# Minibinder replacements against an Inquilinus FHA domain protein

The target was an FHA domain-containing protein from Inquilinus sp., possibly a single domain of the full protein. Its site spanned several beta strands and neighbouring loops, with both hydrophobic and charged side chains.

Target sequence: MGDRVQSIVIGRDERCDLIISSYFASRRHAVVEKRRDRFILTDESSNGTFVVPRQSAEIYLKRESLPLIGRGTISLGAAPGGDDAHTIDYAIGPPD

Starting 64-residue binder: GPPEVESLDGRTIVVRRGTLRLEAVAPDGEVLIFTVPYRIRDAADERAFEAEVRRLRRRIAARQ

The two are predicted to dock like this:
Amino acid sequence: MGDRVQSIVIGRDERCDLIISSYFASRRHAVVEKRRDRFILTDESSNGTFVVPRQSAEIYLKRESLPLIGRGTISLGAAPGGDDAHTIDYAIGPPD
Amino acid sequence: GPPEVESLDGRTIVVRRGTLRLEAVAPDGEVLIFTVPYRIRDAADERAFEAEVRRLRRRIAARQ
């Protein structure tokens, strides 16, 4: 409990756990929480969050939640593609 | 060069030139990994990446 994380805050604000400096990102953009046996991504932003699970269609979240399973990408406030340096790769699994 | 490894509240942060990686361990031991690539094409990109690393280091220092 003490040394384990329950949640990760993603956004432009320097208080976030994962800081993404982007015009498209909100100060507090999204939160990933461990609930029961899954990591749950919840969008809290103005522009929404784009999630592309590996080998799956793009999912757009606006004030909605999505379980993160396996691997994929997350884009804050803008669709993934081009030279967007604000794409985040995610992966979930056992420790290496 | 070898990656820098820093820890924050059970999070391991690996810093490589052009890549920031955050590893978070949940209470049940399952691991979530985030990887953020930065394109480093010129000195301005390098300064931006260094600024992000400094921001992260300040958070780690503030937690200790």

All structures were predicted, and every effect on binding was computed from their interfaces rather than measured. Each trial made replacements in the template, the best binder up to that point. The first template had no reliably predicted position on the target.

## Trial 1: S7P

S7P was predicted to boost binding greatly and became the template. The binder now adopted a defined pose, with its loop residue P7 against target R4. Proline restricts the backbone and may have organised this loop for docking.

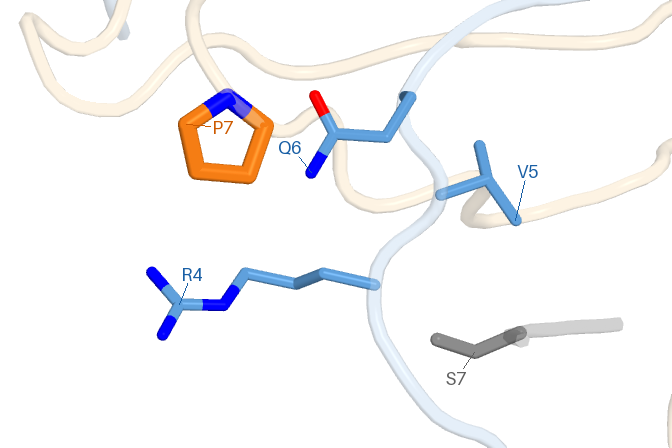
S7P near target R4, V5 and Q6, with the old binder overlaid on the new pose (old side chain gray, new orange, target residues blue). Only one of the repeated predictions is pictured each time, with dashes for its possible hydrogen bonds; only those that persist from model to model count as bonds in the text.

## Trial 2: E6A

E6A left predicted binding about the same and was not kept. In this loop, alanine retained the backbone hydrogen bond and packing with target K34. Removing the negative charge near target D37 brought no evident benefit.

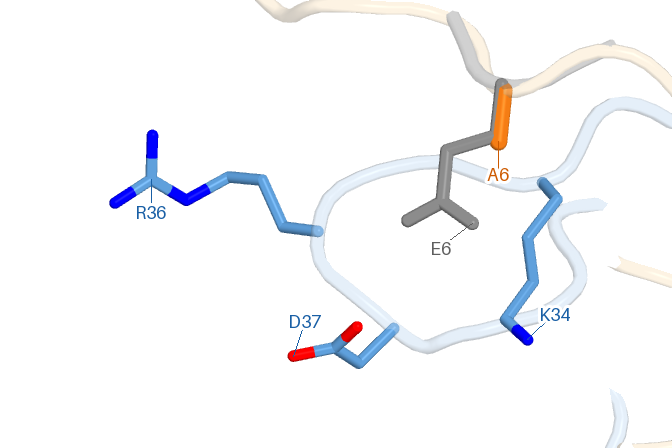
E6A beside target K34, R36 and D37.

## Trial 3: A26V+E30D

A26V+E30D was predicted to diminish binding sharply and was discarded. No reliable pose remained. In the template, A26 on strand 2 touched target K34, while E30 on strand 3 formed a salt bridge with that lysine and rested on target F39 and I92. Crowding by valine or aspartate's shorter reach could have been responsible.

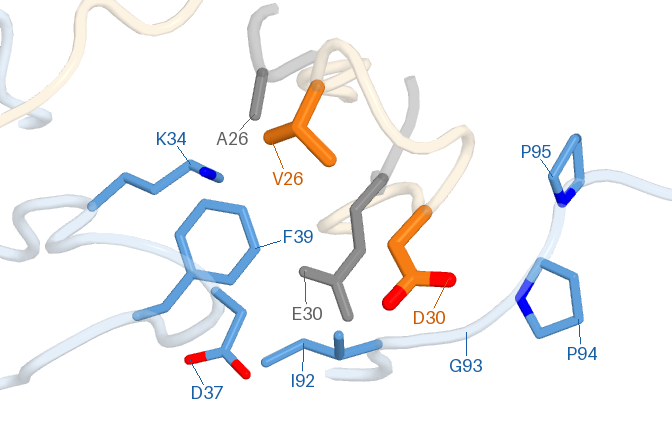
A26V+E30D near target K34, F39 and I92.

## Trial 4: V31T+P37R

A boost in binding was predicted for V31T+P37R, which became the template. Both positions lay on strand 3. T31 preserved the backbone hydrogen bond to target G93. Whereas P37 had only grazed target D84 and T87, R37 formed a salt bridge with target D89. Removing proline may also have favoured a regular strand, but neither replacement was tested alone.

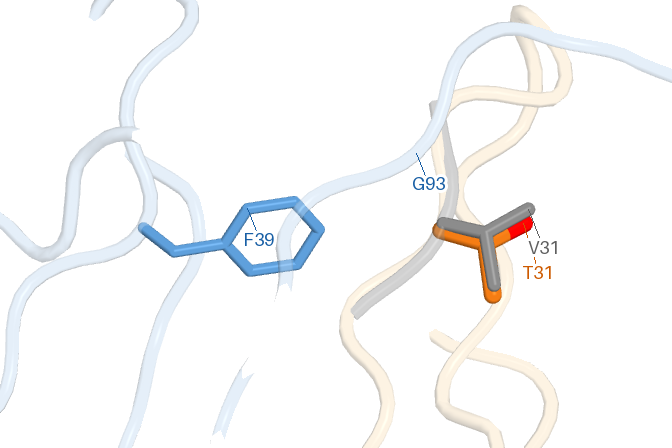
V31T near target F39 and G93.

## Trial 5: D28W

D28W was predicted to diminish binding and was dropped. The loop aspartate had formed a salt bridge with target K34, despite lying near target D37. Tryptophan spread over target K34 and R36 through F39, but binder P3 and V5 lost contacts. The added surface apparently could not make up for these losses and the missing charge pair.

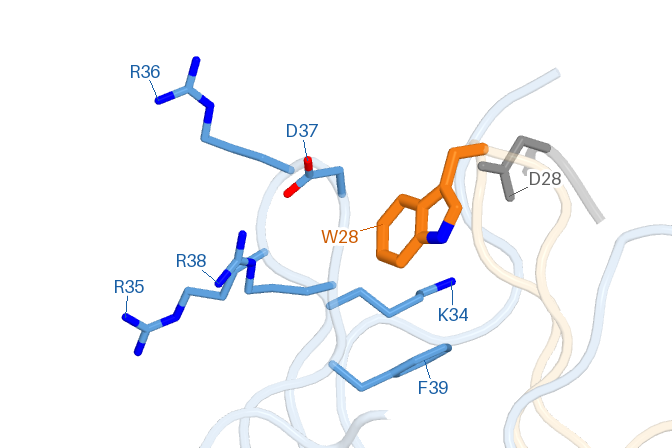
D28W beside target K34 through F39.

## Trial 6: L56I

Predicted binding diminished with L56I, so leucine stayed. From the helix, L56 had reached target I19, whereas isoleucine made no consistent contact. Branching nearer the backbone may have suited the helix and its packing less well.

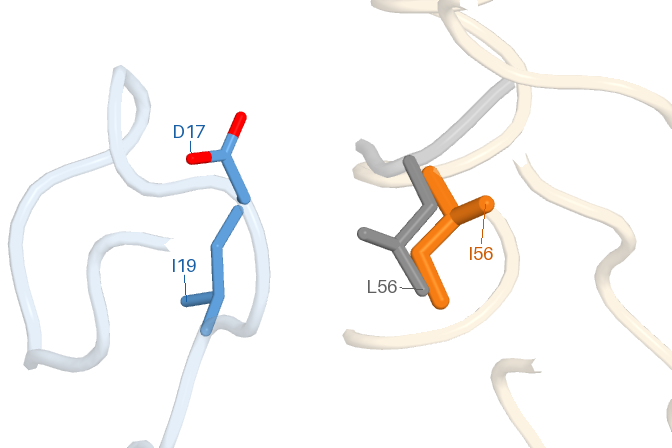
L56I near target D17 and I19.

## Trial 7: R41M

R41M made little difference to predicted binding and was not adopted. Neither side chain at this loop position steadily touched the target. Binder P7 lost its contact with target R4 as binder D9 and G10 gained others nearby, suggesting some freedom in this region.

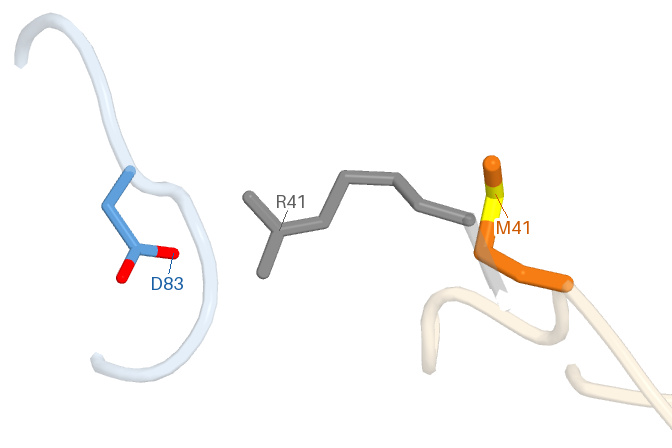
R41M near target D83.

## Trial 8: D28V

D28V was predicted to diminish binding severely and was rejected. Valine could not replace aspartate's salt bridge with target K34, and the pose became uncertain. Together with D28W, this suggested that the loop needed aspartate's charge or its backbone preferences.

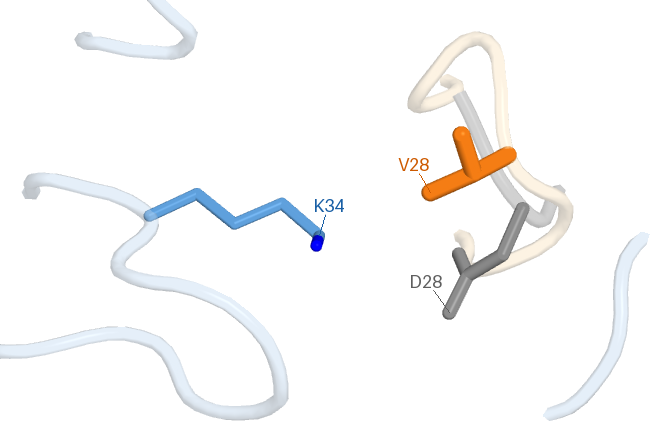
D28V beside target K34.

## Trial 9: I33K

For I33K, the prediction was diminished binding, and the template stood. The backbone hydrogen bond from strand 3 to target A91 survived, although binder P3 lost touch with target R36. Isoleucine favours strands more than lysine does, but the contacts offered no clear explanation.

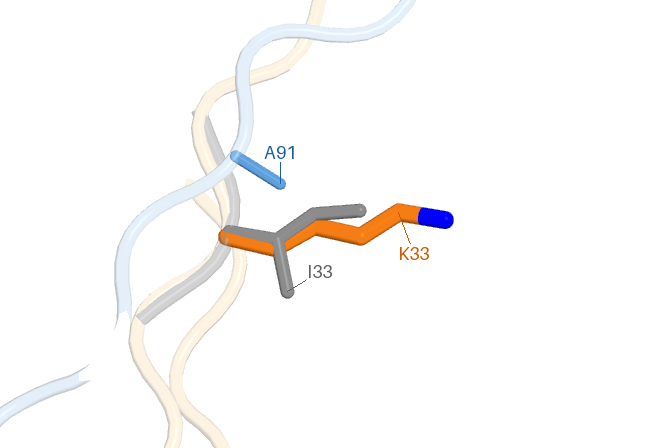
I33K beside target A91.

## Trial 10: L32E+F34I+Y38D+R63N

L32E+F34I+Y38D+R63N was predicted to diminish binding greatly and was discarded. The binder no longer docked convincingly. On strand 3, L32 had covered target V32, F39, L68 and I92, and F34 had nestled among target I10, L18, V32, L68, I74, I88 and Y90. Loop residue Y38 had only brushed the target, while helical R63 had formed a salt bridge with target D17. Putting a charge and a smaller side chain into the hydrophobic patch was a plausible cause, though no replacement was isolated.

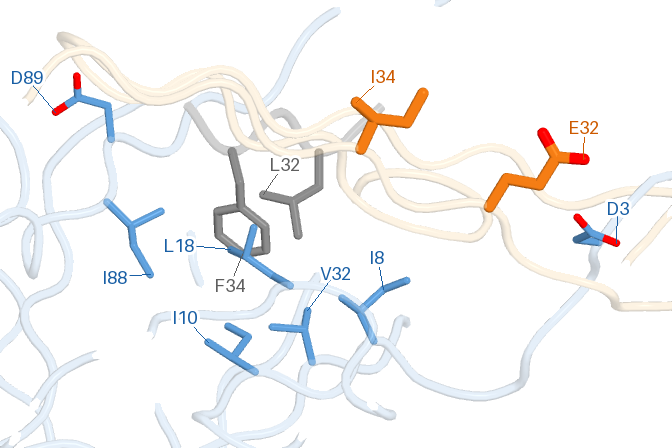
L32E and F34I near target I10, L18, V32 and I88, with the variant overlaid on the earlier pose.

## Trial 11: P7A+T31K+T35E+V36Y

P7A+T31K+T35E+V36Y diminished predicted binding and was not kept. The pose shifted, and A7 lacked proline's contact with target R4. On strand 3, K31 gained a salt bridge with target D96, but E35 placed a negative charge near target D89. V36 had fitted against target L18, I20 and I88. The larger tyrosine kept I20 but otherwise turned to target H86 and T87. Repulsion, poorer packing or a looser loop could each have contributed.

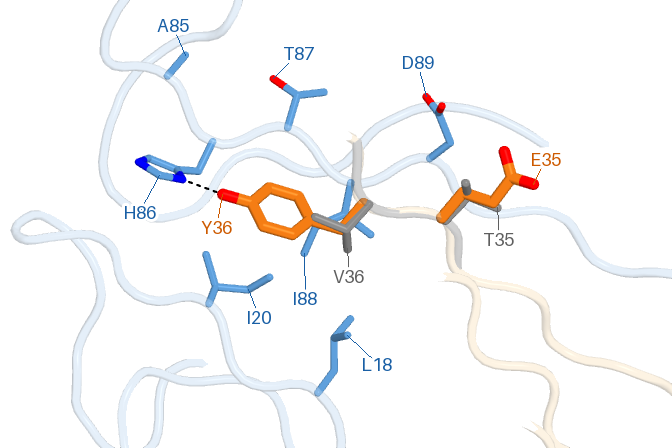
T35E and V36Y near target L18, I20, H86, I88 and D89.

## Trial 12: E52N

E52N was predicted to boost binding and became the template. This helix position kept its packing against target I19 but gave up a hydrogen bond to target S21. Further along the helix, R55 gained a salt bridge with target E14. A neutral side chain may have sat more comfortably against the hydrophobic isoleucine.

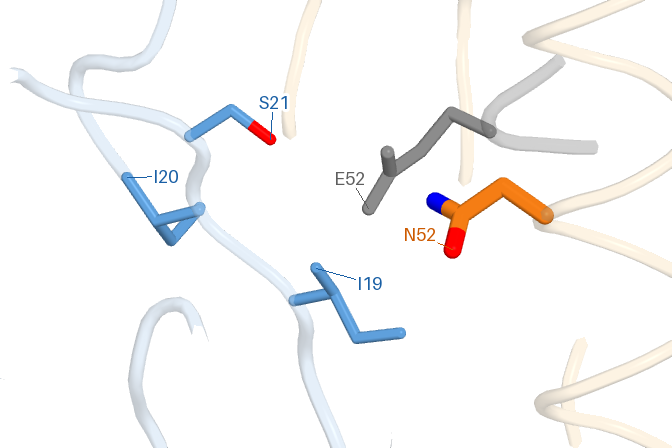
E52N beside target I19, I20 and S21.

## Trial 13: D9R+G10P+T12A+D42N

Predicted binding received a boost from D9R+G10P+T12A+D42N, and all were carried forward. On strand 1, D9 and G10 had only skimmed the target. Now R9 lay against target R4, despite their like charges, and P10 against target V5. Positions 12 and 42 had no steady contact before or after. Closer packing on the target's N-terminal segment may have helped, though individual contributions were unresolved.

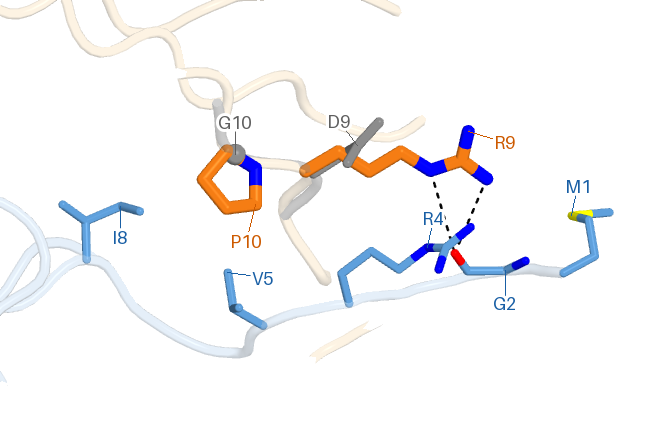
D9R and G10P near target R4, V5 and I8.

## Trial 14: R63P

With R63P, predicted binding was essentially unchanged, and arginine stayed. R63 had rested on target V5, whereas proline just grazed target D3, to which binder I60 gained a backbone hydrogen bond. So near the helix end, proline probably disrupted little.

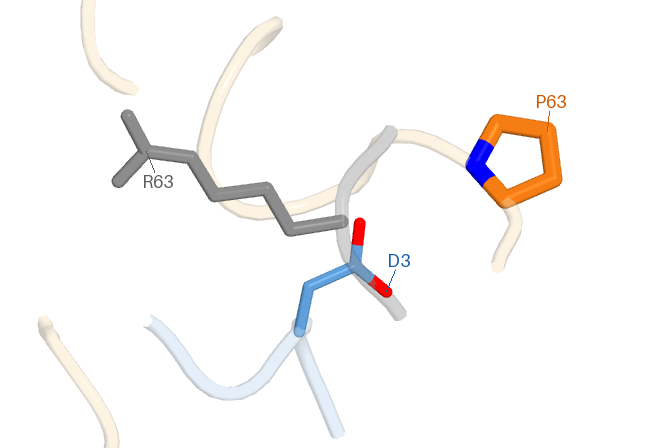
R63P near target D3, with the old binder overlaid on the new pose.

## Trial 15: Q64N

Q64N had no appreciable effect on predicted binding and was not retained. The terminal glutamine had no steady contact, while asparagine touched target D3 and hydrogen-bonded to its backbone. Contacts between potentially mobile chain ends may be worth little.

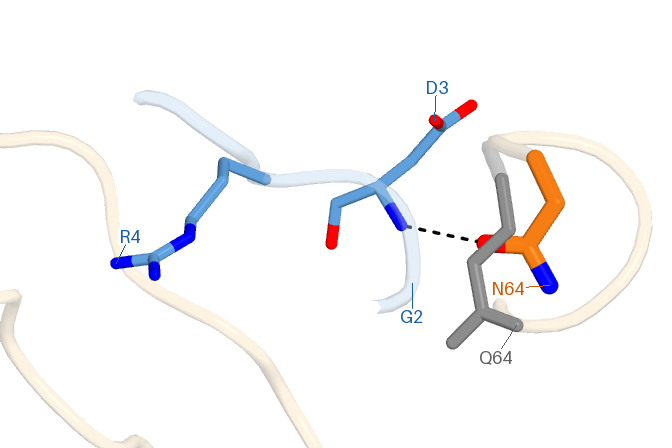
Q64N near target G2, D3 and R4.

## Trial 16: E30D

E30D alone left predicted binding about level, and glutamate stayed. Aspartate kept the salt bridge with target K34 and contact with target F39, losing only target I92. This pointed to A26V, or the combination, as the problem in trial 3, although the template had since changed.

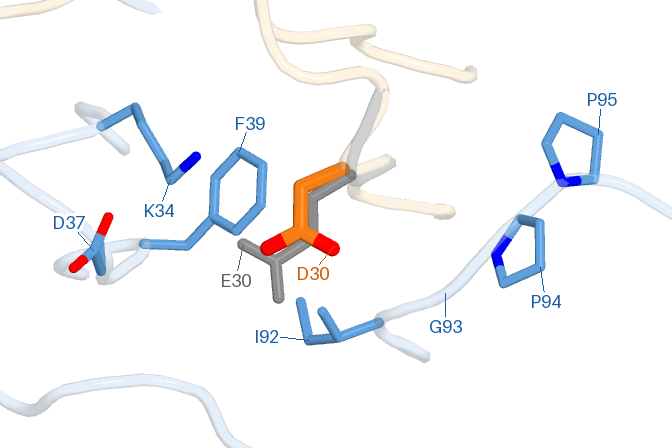
E30D near target K34, F39 and I92.

## Trial 17: N52D

N52D was predicted to diminish binding and was rejected. Aspartate made only marginal contact with target I19, and binder Y38 lost its hydrogen bond to that residue's backbone. Asparagine had now outperformed both acidic residues, suggesting that negative charge was unwelcome here.

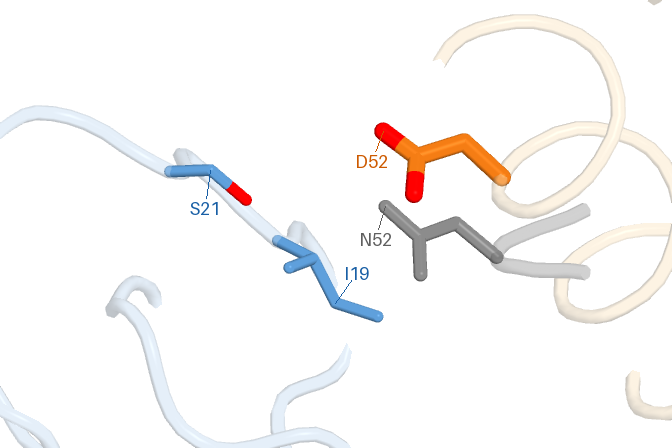
N52D beside target I19 and S21.

## Trial 18: Q64E

Predicted binding hardly moved with Q64E, which was not kept. Neither terminal side chain consistently reached the target, so the new charge had no evident partner.

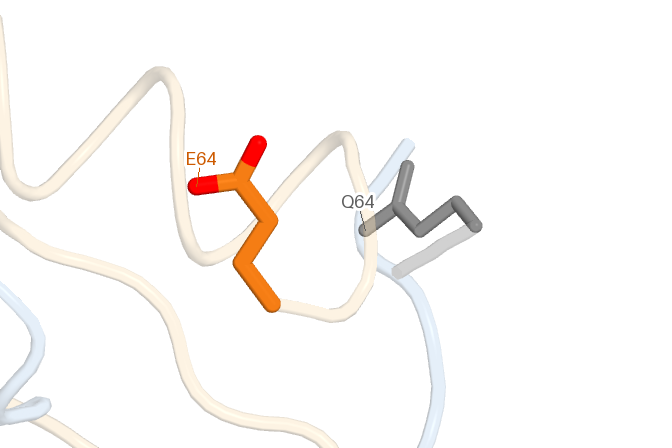
Q64E, with the old binder overlaid on the new pose and no target residue close enough to draw.

## Trial 19: R37K

R37K was predicted to leave binding much as it was, and arginine remained. Lysine lost the salt bridge with target D89, while binder R9 gained one with target D3. Either the new pair compensated or the original mattered little.

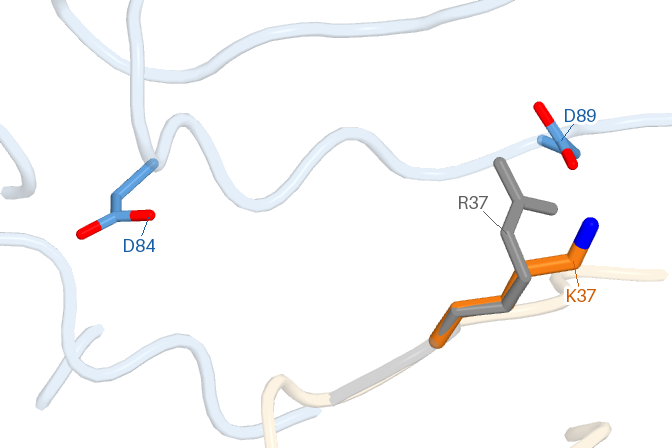
R37K near target D84 and D89.

## The final design

The best design came from trial 13 and carried S7P+D9R+G10P+T12A+V31T+P37R+D42N+E52N. It had a confidently modelled interface and far better predicted binding than the start.

Final binder: GPPEVEPLRPRAIVVRRGTLRLEAVAPDGETLIFTVRYRIRNAADERAFEANVRRLRRRIAARQ

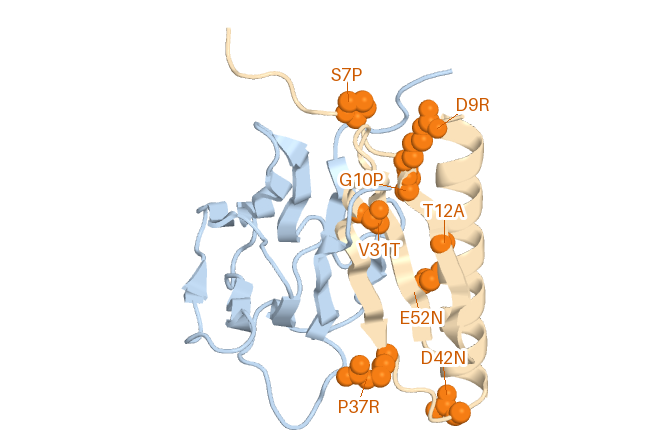
The final complex, with the target pale blue, the binder pale orange and side chains differing from the start as orange spheres.

## What the target wants from a binder

The predictions favoured an edge-to-edge strand pairing, with the backbones of binder T31, I33 and T35 bonded to target G93, A91 and D89. Between and beside them, binder L32, F34 and V36 covered the hydrophobic patch, with the aromatic F34 at its centre. Variants that added charge or changed size there fared worse, though always alongside other replacements.

Around target K34, the models favoured aspartate at binder position 28, accepted either acid at 30, and probably preferred a small residue at 26. Near the target's N-terminus, they favoured proline at binder position 7 and possibly at 10. On the helix, neutral N52 against target I19 and leucine at 56 did best.

The predictions argued against hydrophobic residues at binder position 28, lysine at 33, acids at 52 and isoleucine at 56. Positions 6, 37, 41, 63 and 64 tolerated the single replacements tried on them, and extra contacts alone did not ensure better predicted binding.